# Exploring a minibinder for a transglycosylase SLT domain protein

The starting design was a 69-residue, three-helix minibinder set against a transglycosylase SLT domain-containing protein from Pseudomonadota. All structures and outcomes here were computed by comparing predicted interfaces, and none was measured.

Target: MTISKPVGKNSVNLSKDVSQIQILLNRYRTRNEPLLRVDGLCGPKTVSAIVVFQATKLGNNRPDGIVDPGGPTLRALQSGQKHDPEPKPDSVSRSDRTPSIAKTGERQIAWGARVPSDFKAKVIEISADLDMSPDLLMSAMAFESGETFRPDIKNAAGSGAVGLIQFMPSTAKALGTDTDKLSKMTATDQLDYVKKYFEGQKKKLETIEDVYMAILYPAAVGKGRDHILFGKGKKAYDQNKGLDKNEDGKTTVGEAASKVRSKLQKGLRPGYFG

Starting binder: DKLEELFKLFRALIEKAKEEVEKIKDKEAAEKIIEEYFEYFSSQPVDEETKLQLIKMFNHEMDLVRKKQ

In silico complex, binder last:
Amino acid sequence: MTISKPVGKNSVNLSKDVSQIQILLNRYRTRNEPLLRVDGLCGPKTVSAIVVFQATKLGNNRPDGIVDPGGPTLRALQSGQKHDPEPKPDSVSRSDRTPSIAKTGERQIAWGARVPSDFKAKVIEISADLDMSPDLLMSAMAFESGETFRPDIKNAAGSGAVGLIQFMPSTAKALGTDTDKLSKMTATDQLDYVKKYFEGQKKKLETIEDVYMAILYPAAVGKGRDHILFGKGKKAYDQNKGLDKNEDGKTTVGEAASKVRSKLQKGLRPGYFG
Amino acid sequence: DKLEELFKLFRALIEKAKEEVEKIKDKEAAEKIIEEYFEYFSSQPVDEETKLQLIKMFNHEMDLVRKKQ
């Protein structure tokens, strides 16, 4: 499938060409990204999808939001092969992207399709050492890192938290490092400190709730989903509106961990599981 | 900004709580004080993400104090 004129920002945008690009782009959109209407109209949503594809799949530092005939963006869209800024384990064509890559002695884990193979292998190793599911560890890191798995992700609110599990500065010191050193590590090297962090909870990390409590509230590990964390009496707040609407509001372990459980569910979907 | 200034104030209060707990030898009395501070932080009129970061910061400091005991 080919296009005759450029598609994208300030481009010719022939309707047939735009429809073909919209179909190709939809093959790469995640469950959390709305599918493009295949209407042959290159609006802001179509341009945004081109930019996202160029930035995330091609690793383009300066995405232009344009798909040229015979250009690198079009070739990448047609190949179905993901371009990751980390070293790729496979240099073969699109037709060789079959499950055989996953057969090279690697088992499939939650979020495993979104990380380099060396990172994935180390997560499997440290999870076995910790007697926990790698699916749970990956999903907790997905939540804490905003799905980026970057070692240098900083908390936007200014807590000083950094990296794969948002290490607090005092916790980093207790582990024999600091947040500056953690942020300068590779993601794979930072996993040594992730392992050290969870060692005190070995054999207690059976559910995603347990893993999130180990990160949020270590004393609550193993308490179960119905254990009440907050809201003894009338202490709940609606801080988004500045209103106290909840006279007896309570937050359980399960409610606090619900977003991390959603990351587990997402990580097991096609495109993330691998 | 206002959020960064808020975190500075909470860090100072967490350090005060840490010092208070470190002085107490009775584990049950120490845990009661920890619980009182946890309820304070969890009841602040801030968004959920900020609240989770506050309680995470507090809980990690208290976990370090417990390990020193």

The binder's third helix made most of the contacts. Its K56 formed a salt bridge with target E144 and hydrogen-bonded to the backbone of I165 and Q166, while its H60 hydrogen-bonded to target T171, Y197 and the I215 backbone. On the first helix, binder F7 lay against the target's A157–S159 loop. On the second, binder F38 rested on target Y217 and F230.

## F to L at position 7, K to M at position 56

This mutant's predicted association with the target was strongly disfavored relative to the starting design. It could not be placed reliably, so its contacts are unknown. Methionine can pack like lysine's stem but cannot supply the salt bridge or the same hydrogen bonds, a plausible cost. Shrinking binder F7 may also have mattered.

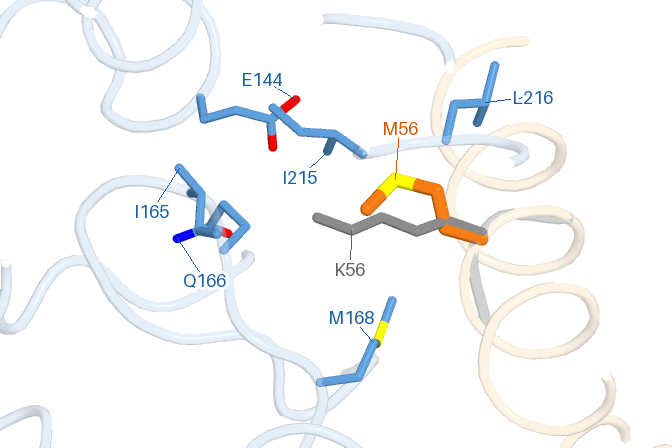
K to M at position 56, laid onto the earlier pose near target E144, I165 and Q166, with the old side chain gray, the new one orange and target residues blue. Throughout, dashed lines are the polar contacts of just the one model drawn; the description keeps to bonds found in a majority of the models.

## V to R at position 46, I to W at position 55

Predicted binding showed a large decrease. Binder V46, in a loop, had made no lasting target contact, whereas I55 had nestled against target L216 and F230. Tryptophan may have been too bulky there, but with no dependable pose and a second substitution present, that is only a guess.

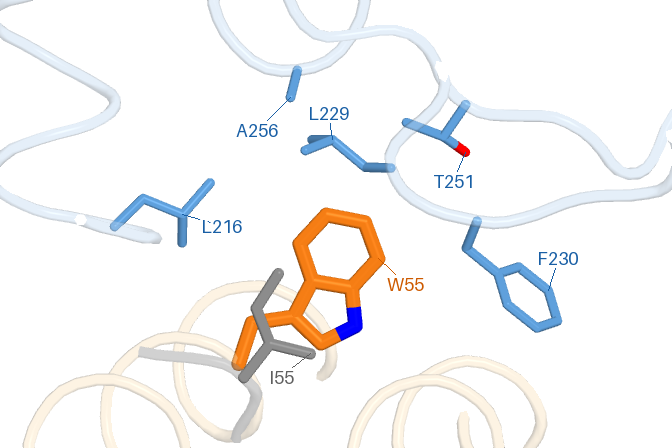
I to W at position 55, with target L216, L229 and F230.

## F to M at position 7, E to W at position 49

Modelled affinity went down sharply, and the mutant's placement was uncertain. Methionine removed the flat ring that had covered target A157, G158 and S159. Tryptophan added bulk on the third helix, where binder E49 had held no consistent contact. Either could have been responsible.

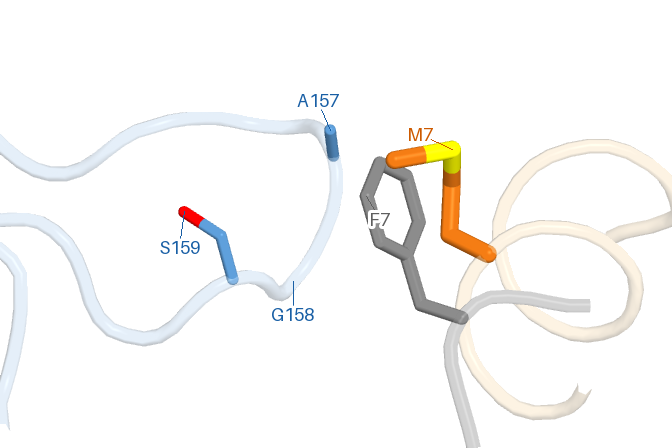
F to M at position 7, beside target A157, G158 and S159.

## Y to K at position 40

With this substitution, predicted association was disfavored relative to the starting design, and no trustworthy pose emerged. Binder Y40, on the second helix, had not regularly touched the target, so the contacts do not explain the drop.

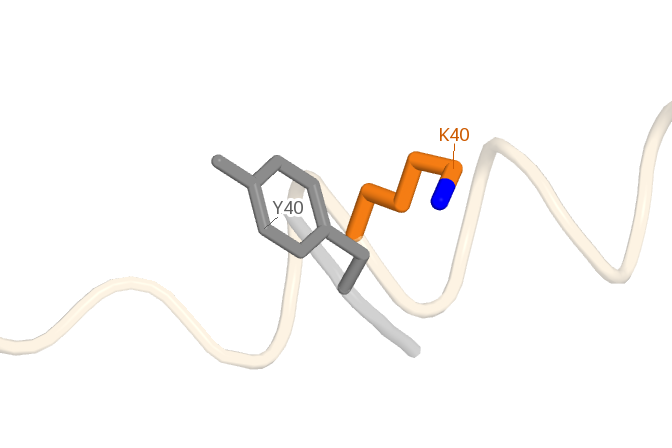
Y to K at position 40, with no target residue near enough to draw.

## E to Q at position 39, K to E at position 56

The computed change in binding was a large decrease, again without a reliable pose. Binder E39 had rested against target K232, and glutamine removed its charge. Glutamate at 56 would put a negative charge where lysine had paired with target E144. Repulsion is a reasonable inference, though the substitutions were not separated.

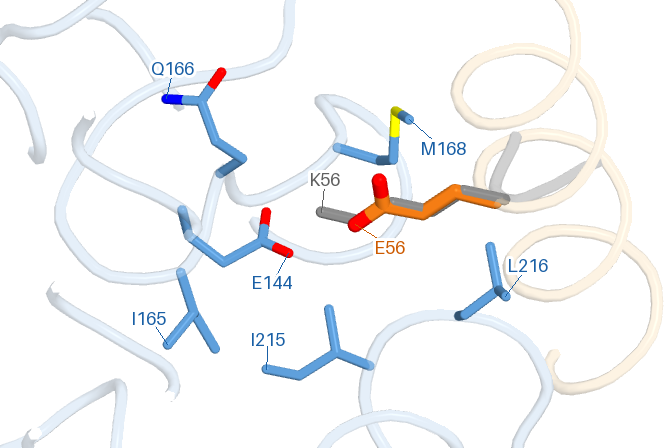
K to E at position 56, laid onto the earlier pose near target E144, I165 and Q166.

## V to T at position 46, K to N at position 51

Expected affinity went down, and the mutant could not be positioned with confidence. Neither binder residue had kept a contact with the target, which leaves the result unexplained.

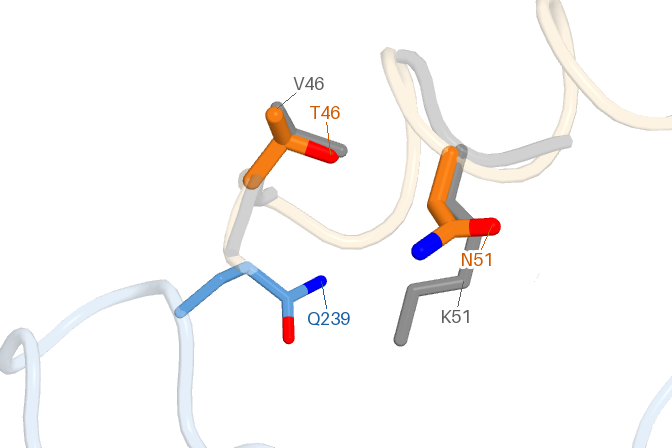
V to T at position 46 and K to N at position 51, laid onto the earlier pose with target Q239.

## E to D at position 39

Predicted association was on par with the starting design. The shorter acid lay against target K234 and A236 instead of K232. The pose shifted, and binder E48 lost its salt bridge to target K259. The rearrangement brought no clear benefit, so the starting design remained the best design so far.

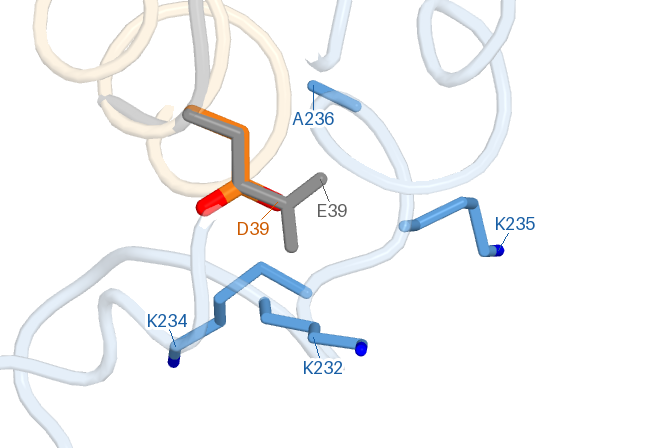
E to D at position 39, near target K232, K234 and A236.

## L to R at position 52, E to D at position 61

Computed binding increased, and both substitutions were carried forward. Binder L52 had leaned on target L216. Arginine instead packed against target F143, formed a salt bridge with E144 and hydrogen-bonded to Y212, so its long stem and charged tip seem suited to this mixed aromatic and acidic patch. Binder D61 kept the hydrogen bond to target S170.

The pose also moved. Binder L9 and F10 met target I23, and binder K2 came near the like-charged target K16. Binder R11 lost its bond to the target G158 backbone, and binder E48 its bridge to target K259. The gain cannot be assigned to arginine alone.

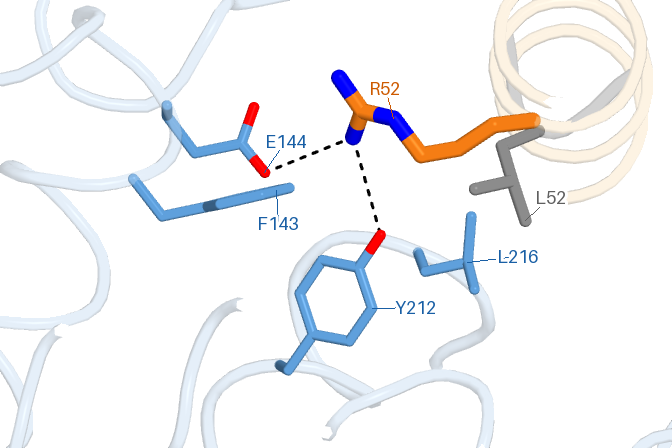
L to R at position 52, with the old binder laid onto the new pose beside target F143, E144, Y212 and L216.

## N to G at position 59

Predicted affinity went up, making this mutant the best design so far. Binder N59 had hydrogen-bonded to the target L216 backbone and packed against Y217, while glycine only grazed Y217 and P218. However, binder I55 now reached target Y217, and binder K2 no longer sat near target K16. Glycine usually destabilizes a helix, but here the extra room may have been worth more than the hydrogen bond.

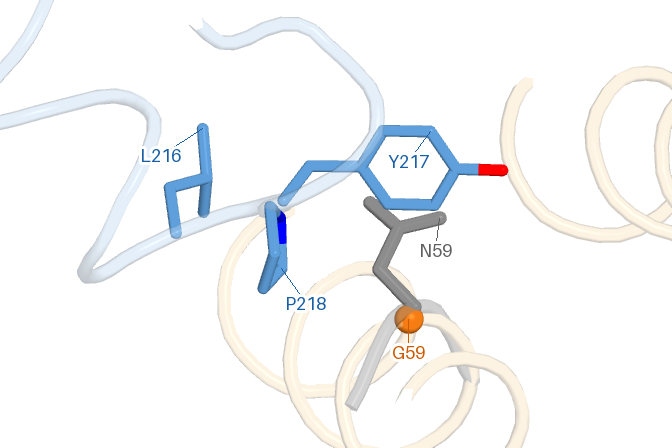
N to G at position 59, beside target L216, Y217 and P218.

## K to F at position 16, E to Y at position 20

Modelled association was strongly disfavored relative to the best design so far. Neither of these first-helix positions held a target contact before or after, and binder E48 even regained its bridge to target K259. The contacts do not account for the loss.

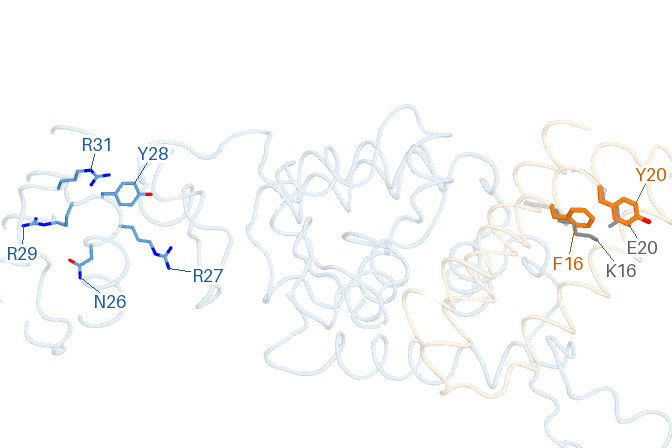
K to F at position 16 and E to Y at position 20, near target N26, R27, Y28, R29 and R31.

## K to V at position 16, K to E at position 68

Predicted binding showed a large decrease. The pose shifted, although neither binder position engaged the target consistently in either design. Valine is a poor helix former and the pair made the binder more negative, but the contacts offer no explanation.

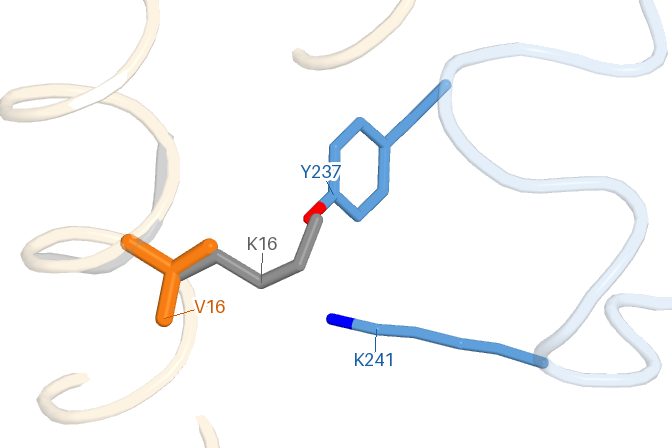
K to V at position 16, with the old binder laid onto the new pose near target Y237 and K241.

## Y to K at position 40, H to Q at position 60

Computed affinity went up, and both substitutions were kept. Binder Q60 preserved histidine's hydrogen bonds to target T171 and the I215 backbone and still lay against Y197. It gave up the hydrogen bond to Y197 and the packing with M168 and P218. Binder K40 stayed clear of the target.

In the shifted pose, binder E48 bridged to target K259, binder R52 renewed its bond to target Y212, and binder F58 met target Y217, while binder F38 left target L229. A flexible amide may suit this polar site. Lysine at 40 had hurt on its own, but in a different background, so the credit remains uncertain.

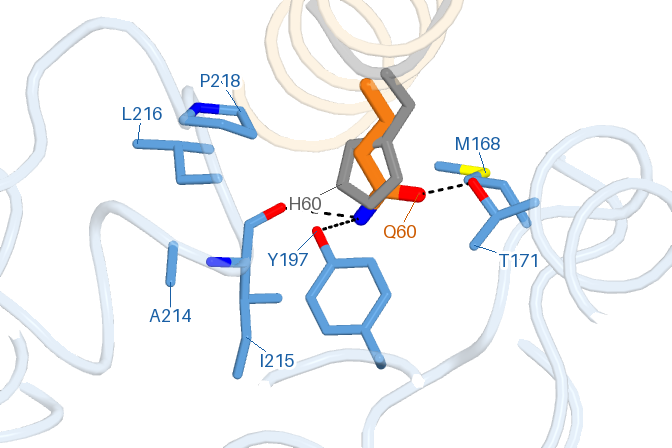
H to Q at position 60, among target M168, T171, Y197, I215 and P218.

## E to Q at position 48, Q to F at position 60

This mutant's predicted association was disfavored relative to the best design so far. Binder Q48 merely brushed target K259, where glutamate had formed a salt bridge. Binder F60 packed against target T171, A174 and Y197 but lost glutamine's hydrogen bonds, and binder L64 parted from target A174. The new packing apparently could not repay the combined polar losses.

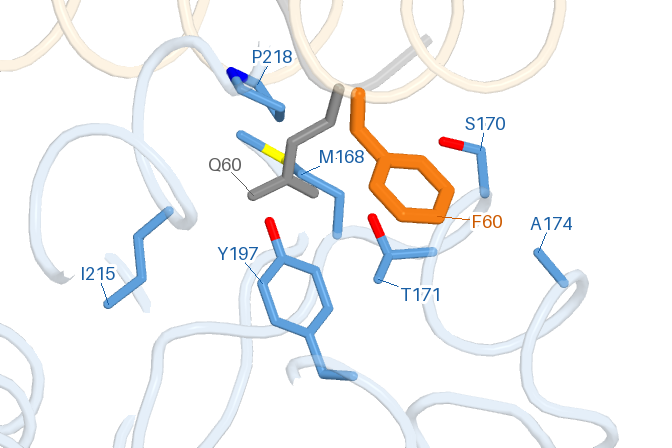
Q to F at position 60, with target T171, A174, Y197 and I215.

## F to L at position 7, R to L at position 52

Expected binding decreased steeply. Binder L7 still touched target A157 and S159 but missed G158. Binder L52 settled against target L216 and L243, abandoning F143 and the hydrogen bond to Y212. Binder F38 regained target L229, but binder E49 and Q53 lost their hydrogen bonds to target N155 and S159, respectively. Both substitutions may have loosened the hold on that loop.

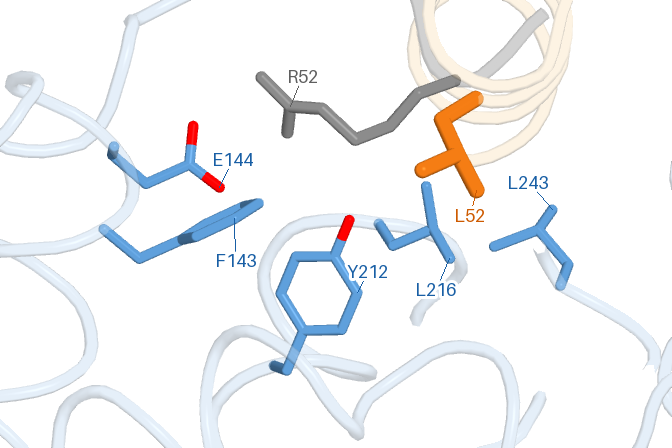
R to L at position 52, among target F143, E144, Y212, L216 and L243.

## The overall best design

The best design carried five substitutions: Y to K at position 40, L to R at 52, N to G at 59, H to Q at 60 and E to D at 61. It was predicted to bind far better than the start, with a confidently modelled interface.

Final binder: DKLEELFKLFRALIEKAKEEVEKIKDKEAAEKIIEEYFEKFSSQPVDEETKRQLIKMFGQDMDLVRKKQ

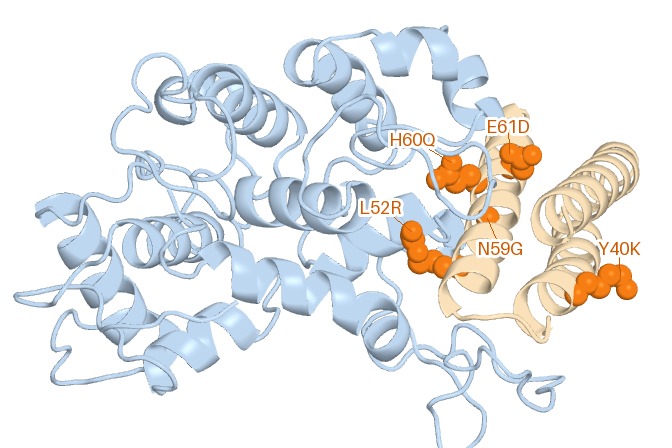
The whole final complex, with the target pale blue, the binder pale orange and the side chains that differ from the start as orange spheres.

## What this target wants from a binder

The predictions favor a third helix with lysine at 56 for target E144 and the nearby backbone, and arginine at 52 for target F143 and Y212. They also favor glycine over asparagine at 59, a hydrogen-bonding side chain such as glutamine at 60, and an acid at 61 for target S170.

Around that core, the best model used binder F38, I55 and F58 to cover the hydrophobic patch of target L216, Y217 and F230. Binder F7 sat on the target's A157–S159 loop, and binder E48 paired with target K259.

The predictions argue against replacing binder F7 or K56, enlarging I55, or trading polar contacts at 48, 52 and 60 for packing, though all of that evidence came from paired substitutions. Positions without direct contacts also call for care, since changing them often lowered predicted binding.